# A minibinder on the loops of a cyclic nucleotide-binding domain

The surface this binder covers is made mostly of loops, where hydrophobic side chains lie among charged ones. It belongs to a bacterial cyclic nucleotide-binding domain-containing protein, and the binder is a helical chain of 86 residues.

Target sequence: MGADTFFAYVVGFPSEERAIMGFQNPRRSLAMPHEDTMFIKSHVDVLSFMDPEQLRKITPDIEHSTYQKGSPVIFKGEITEGFYIVKKGSAEAIRKAGETATLKTGDFFGEISLIEEIGSVETVKALEDGTEILVIPHESFETLTNAFPLILKGLKDAIAKRKAEKK

Starting binder: SRERNERIERILQEAIAVLNRHPNPTSDEVKRVVERQIRMLRRHPGGVEAFREFVESFIDYLKRDHPDNEDVRAVVALLEQILALL

Structure prediction before any mutation:
Amino acid sequence: MGADTFFAYVVGFPSEERAIMGFQNPRRSLAMPHEDTMFIKSHVDVLSFMDPEQLRKITPDIEHSTYQKGSPVIFKGEITEGFYIVKKGSAEAIRKAGETATLKTGDFFGEISLIEEIGSVETVKALEDGTEILVIPHESFETLTNAFPLILKGLKDAIAKRKAEKK
Amino acid sequence: SRERNERIERILQEAIAVLNRHPNPTSDEVKRVVERQIRMLRRHPGGVEAFREFVESFIDYLKRDHPDNEDVRAVVALLEQILALL
């Protein structure tokens, strides 16, 4: 039984489980503040106005998760744990009555649940293997929007625009 | 109500206990979703209003993707008990 992998509460795992745990230890391999800062500036419009130094205050908190094709990221009705961003790959948002939208690099989701304190309006599933999702944890997101109310305004505008648009 | 949320949380904790009996990648994934719900209901007690939709969506996923997993079937039965409270 390996003695590494879980930081605070877990003893190690057998070699087979160690490989799985090592591959899926999201908090360590994903805390790349410079890379995440550059990505957000380049791809995430509602956050791109922030100075890189301001973004680096939250990028250590960002969680990275990788999904297989078809794997659910969040379920409709779910109160989400944070603000989700597609970093790599693609995902599909599935709403009521089969309405769908494709989420690509830089697109975000889960914001309605955080802002309006309701369940997610959509199920989000990865569309391809290796889809990578960033999550800004709820507490970090609240700190960010409290410090920069313009972010909240931009998110509300984006929500309204998405509801008005058709494919 | 507070009392309904407490009953829901107790059922979710029982689901975690079921999933801990045979640890594997499937049970770990399902357990992560359940644990997330416990945390979020504690943080946002009013979120229960959307919870029916989540429970229905989660049951559908579990039945589709893991129909033959005995522990998952037990979790589905527990989730159906939650629907009866909603």

At the outset, the binder's second and third helices lie against the target's stretch from P72 to E81. All structures and binding effects here are computed, and would take experiments to confirm. Each variant is compared with its parent, the best design up to that point.

## Helices 2 and 3 along the target loop

Do V33I and A74E, made together in the binder, damage the interface? No, they likely benefit binding. In helix 2, I33 packs against the target's F75 as valine did, with one more carbon to offer the ring. Position 74, in helix 4, makes no steady target contact before or after. The pose shifts, giving the binder's E29 a hydrogen bond to the target's S71 and bringing the binder's R39 near the target's like-charged R28. Neither mutation is tested alone, so neither can claim the credit. Both carry forward.

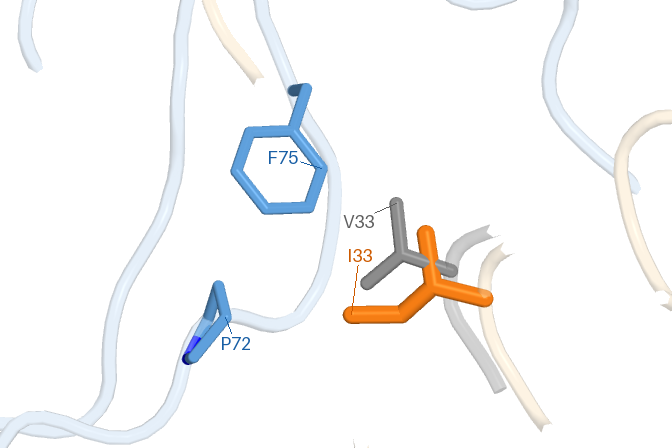
V33I beside the target's P72 and F75, with the old side chain in gray, the new one in orange and target residues in blue. Each close-up shows one of several predicted models, with close polar atoms joined by dashes; only those that persist from model to model count as bonds in the text.

Is there any binding benefit from E53P? None, it is a large predicted liability. In helix 3, E53 forms a salt bridge with the target's K76 and rests against K76 and G77. Proline keeps only the packing on K76. The pose shifts, and although the binder's F54 gains a backbone hydrogen bond, E29 and S57 lose their bonds to the target. Proline removes the charge and tends to distort helices, and either could contribute.

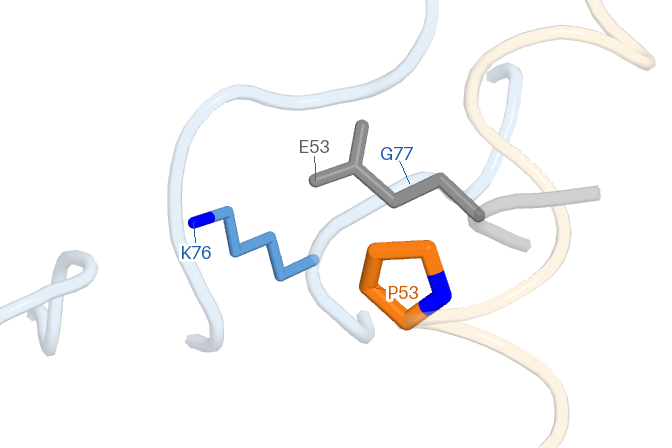
E53P with the target's K76 and G77.

Does R36E bring about stronger binding than the parent's? No, predicted binding weakens greatly. From helix 2, R36 donates a hydrogen bond to the backbone of the target's V73, forms a salt bridge with E78 and lies against E81. The glutamate variant has no reliable pose, so its contacts are unknown. An acid placed beside two target acids would plausibly be repelled.

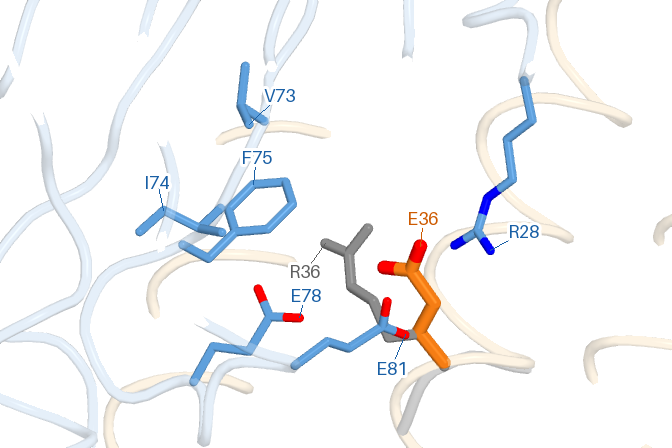
R36E laid onto the parent's pose, near the target's V73, E78 and E81.

If R36I went into the binder, would the complex be more or less stable? Far less stable, by prediction. Isoleucine still touches the target's E81, but the V73 hydrogen bond and E78 salt bridge disappear and the pose moves. Since a neutral replacement also fares badly, arginine's own reach, charge and hydrogen bonding appear to matter.

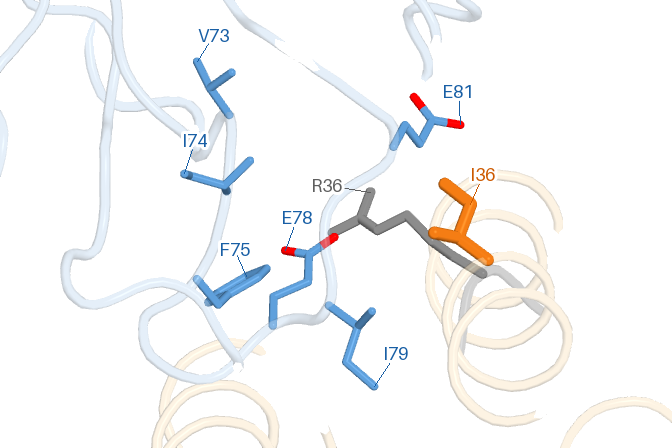
R36I with the target's V73, E78 and E81.

Do E29Q and S57W together leave the binder binding better or worse than the parent? Much worse, in the model. In the parent, E29 in helix 2 hydrogen-bonds to the target's S71, while S57 in helix 3 touches F75 and bonds to the backbone of K76. No dependable pose emerges for the variant. Tryptophan is a far more drastic change than glutamine, but this pair alone cannot assign the blame.

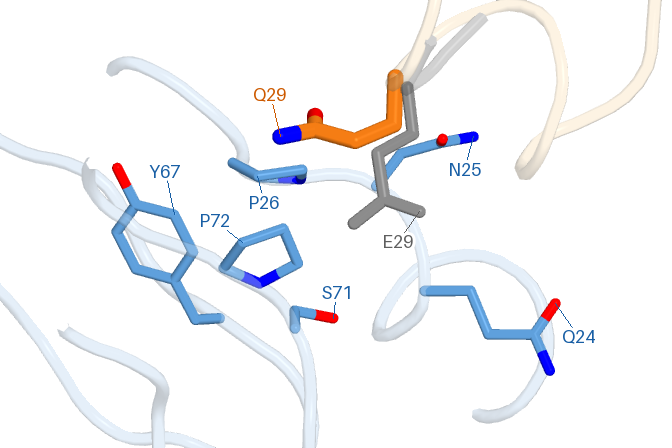
E29Q laid onto the parent's pose, near the target's Y67, S71 and P72.

Does Q37K harm the interface? Yes, binding likely suffers badly. Q37, in helix 2, packs against the target's E78 and hydrogen-bonds to it. Lysine might seem a natural partner for that acid, yet in the shifted pose it only grazes I79. A complementary charge seems of little use unless the geometry lets it pair.

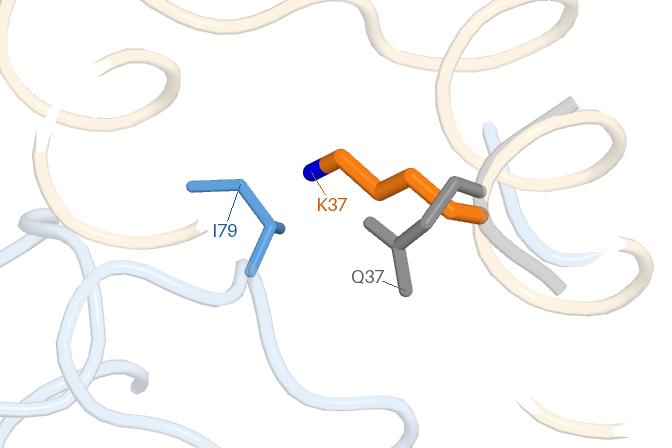
Q37K near the target's I79, with the parent laid onto the new pose.

## Around the target's P72, F75 and E81

Does Y61Q offer any binding benefit? None, the model makes it a serious liability. Y61, in helix 3, covers the target's P72 and F75, whereas glutamine reaches only F75. The binder moves, gaining contacts with the target's I79, T80 and H138 but losing those with S71 and, from E53, with G77. A flexible polar chain is probably a poor substitute for a flat ring against proline and phenylalanine.

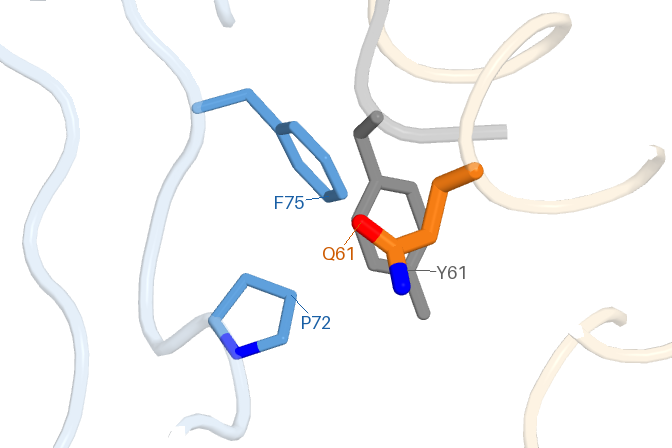
Y61Q with the target's P72 and F75.

Does Y61V make binding stronger than the parent's? No, it is expected to be much weaker. Valine touches both P72 and F75 on the target, but the pose changes and the binder's E29 and S57 lose their hydrogen bonds. The binder's R32 also ends up near the target's positive R28. Touching the same partners with a smaller side chain is apparently not enough.

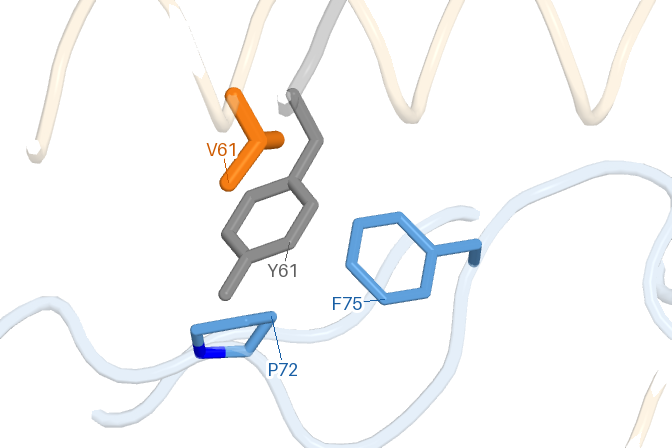
Y61V with the target's P72 and F75.

With F54R in the binder, would the complex gain or lose stability? It is predicted to lose a great deal. F54, in helix 3, lies against the target's F75, G77 and E78. With arginine there, the model cannot place the binder with confidence. Despite the nearby acid, trading a hydrophobic ring for a charge probably disrupts the packing at the center of the interface.

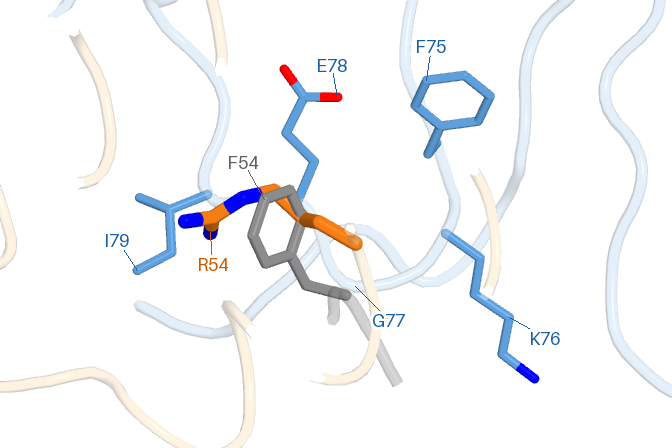
F54R with the target's F75, G77 and E78.

Does S57W alone leave binding better or worse than the parent's? Far worse, as computed. Serine fits against the target's F75 while bonding to the K76 backbone, and the tryptophan variant again yields no trustworthy pose. The large ring probably has no room there. This mutation is enough to account for the earlier result with E29Q, whose own effect remains unknown.

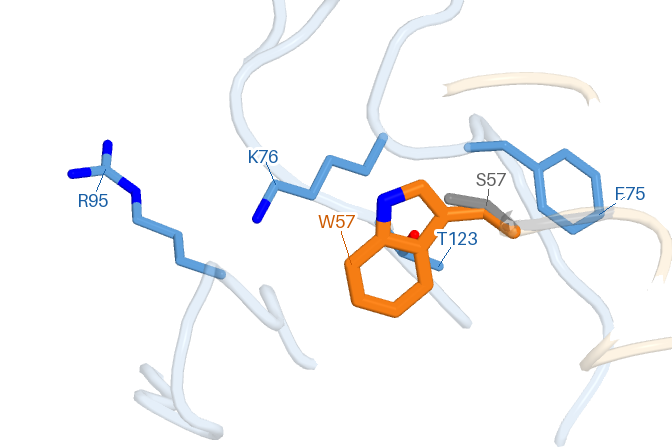
S57W laid onto the parent's pose, near the target's F75, K76, R95 and T123.

Does R39Y damage the interface? Yes, binding likely suffers, though less than in the preceding variants. R39, in helix 2, forms a salt bridge with the target's E81 while sitting near the positive R28. Tyrosine makes no steady contact with the target. The lost salt bridge seems to outweigh any relief from repulsion.

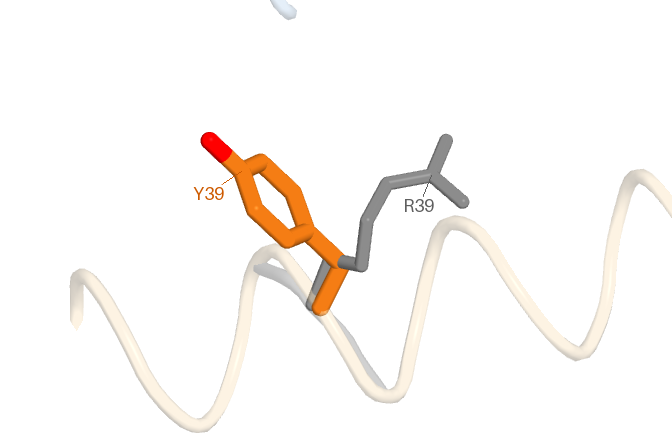
R39Y with the parent laid onto the new pose and no target residue close enough to draw.

Is anything gained in binding from Y61L? Nothing, it is a major predicted liability. Leucine keeps contact with the target's P72 and F75, yet the pose shifts and the bond from the binder's E29 to the target's S71 is lost, as with glutamine and valine. All three results suggest a need for tyrosine's size and flat shape, although no other aromatic residue is tested.

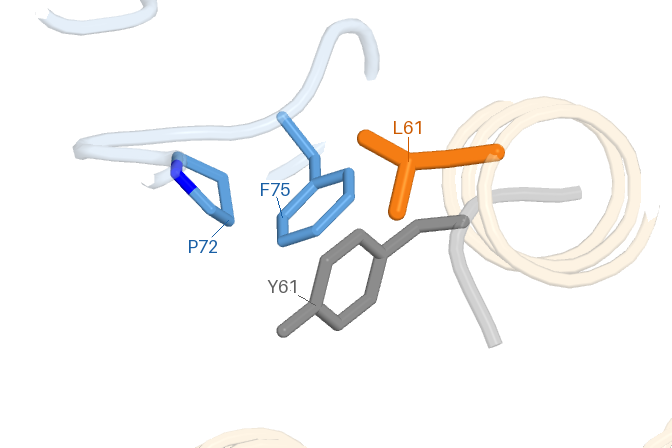
Y61L with the target's P72 and F75.

Do R36E and A50V together produce stronger binding than the parent's? No, modelled binding falls sharply. The variant gives up the bonds from R36 to the target's V73 and E78, and enlarges A50, which touches the target's I79 from helix 3. No convincing pose is found. R36E does the same alone, so the result shows only that A50V does not rescue it.

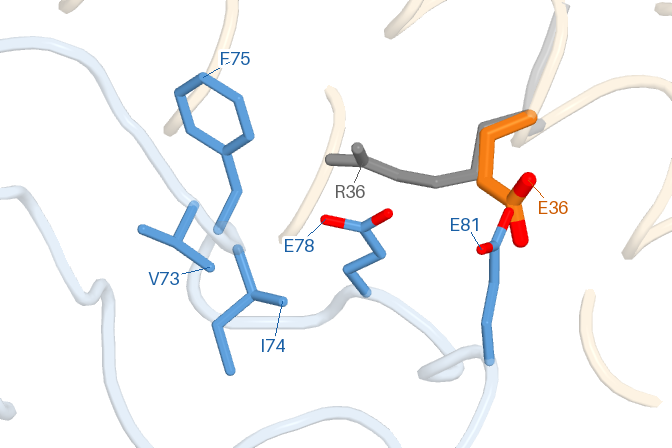
R36E laid onto the parent's pose, beside the target's V73, E78 and E81.

## The rim of the interface and nearby positions

If R32I went into the binder, would the complex be more or less stable? More stable, according to the prediction. R32, in helix 2, only brushes the target's Y67 and P72. Isoleucine packs against a different stretch, the target's N25, P26 and R27. A compact hydrophobic group may suit the proline, and dropping a positive charge near the target's R27 and R28 may also help. R32I joins the parent.

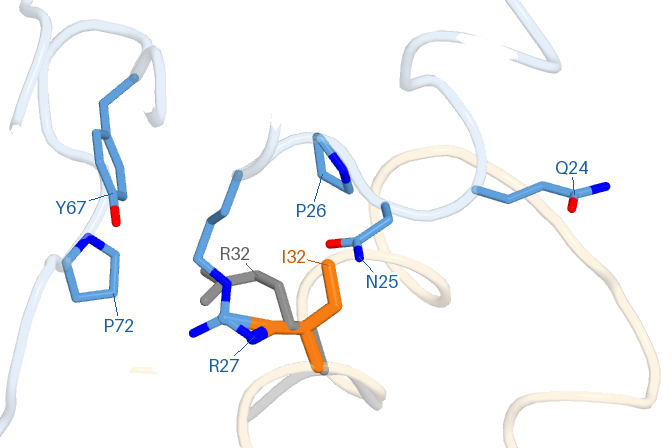
R32I with the target's N25, P26, R27, Y67 and P72.

Does G47Q leave the binder binding better or worse than this parent? Better, by prediction. G47, in the loop between helices 2 and 3, scarcely meets the target's I79. Glutamine lies against I79 and hydrogen-bonds to the backbone of E117, so both its carbon chain and its amide find partners. The binder's R39, M40 and H44 add packing on the target's E81, E78 and I79, respectively. Q37 loses its hydrogen bond to E78, which suggests that losing this bond does not fully explain the Q37K result. G47Q carries forward.

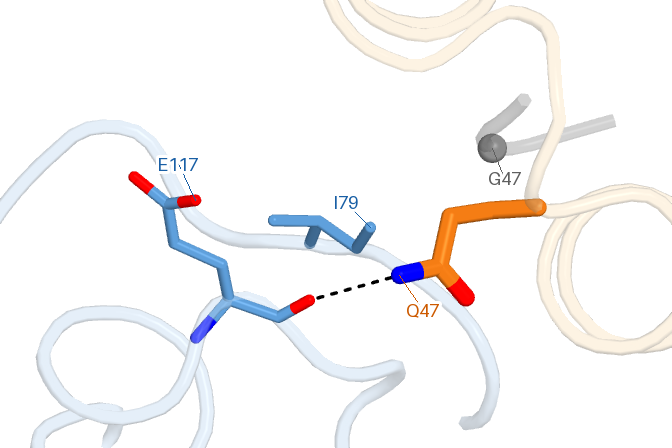
G47Q with the target's I79 and E117, with the parent laid onto the new pose.

Does E70P hurt the interface? No, binding likely holds at about the same level. Position 70, in helix 4, has no steady contact with the target as either residue, which probably explains why proline is tolerated here but not at 53. The parent stays unchanged.

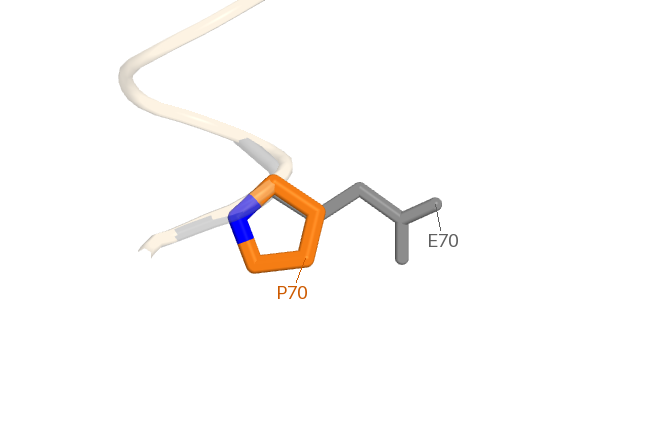
E70P, with no target residue close enough to draw.

Is there any binding benefit from S27N with S57N? The prediction shows neither benefit nor harm. Position 27, in helix 2, makes no steady target contact either way. N57 keeps the hydrogen bond to the target's K76 backbone but gives up packing on F75. As the pose shifts, the binder's Q37 regains its bond to the target's E78, while R43 loses a salt bridge with E81. The changes may roughly cancel, and neither mutation is kept.

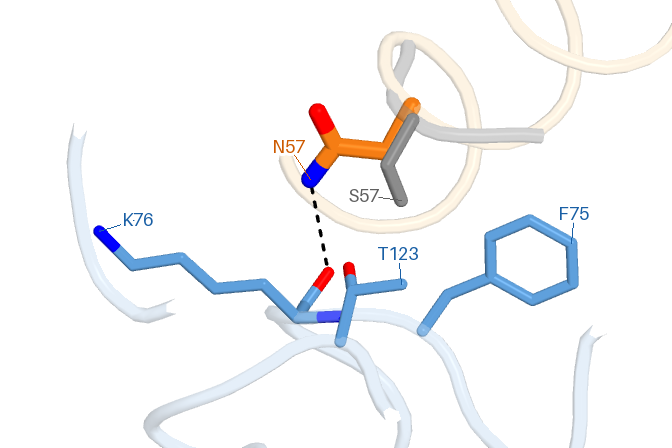
S57N with the target's F75, K76 and T123.

## What this target wants from a binder

The best design carries R32I, V33I, G47Q and A74E, and is predicted to bind far better than the starting one.

Final binder: SRERNERIERILQEAIAVLNRHPNPTSDEVKIIVERQIRMLRRHPGQVEAFREFVESFIDYLKRDHPDNEDVREVVALLEQILALL

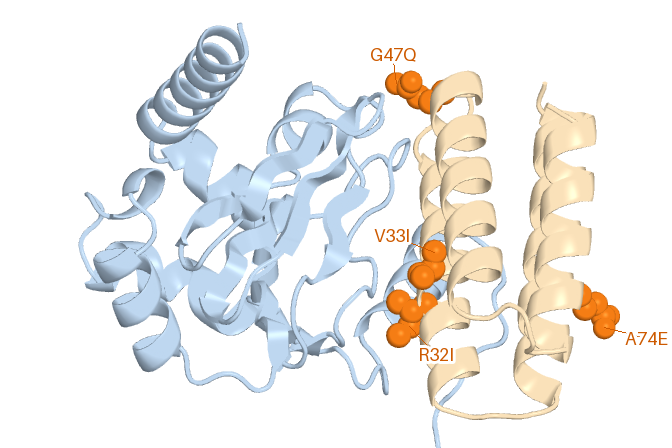
The final complex, with the target in pale blue, the binder in pale orange and side chains that differ from the start as orange spheres.

The predictions favor a hydrophobic cluster around the target's F75, built from the binder's I33, F54, F58 and Y61. The rings at 54 and 61 outperform every replacement tried, and Y61 also covers the target's P72. Beside them, position 57 appears to need a small polar side chain that can bond to the target's K76 backbone, and glutamate at 53 is preferred to proline.

Facing the target's E78 and E81, the models favor arginine at binder positions 36 and 39, with R43 adding another salt bridge. The binder's M40, H44 and Q47 cover the target's I79, and Q47 also reaches the E117 backbone. Isoleucine is favored over arginine at binder position 32, though its packing is not among the final model's main contacts.

The changes the predictions argue against are acidic or hydrophobic replacements for R36, tyrosine at 39, lysine at 37, proline at 53, a positive charge at 54, bulk at 57 and smaller, nonaromatic side chains at 61.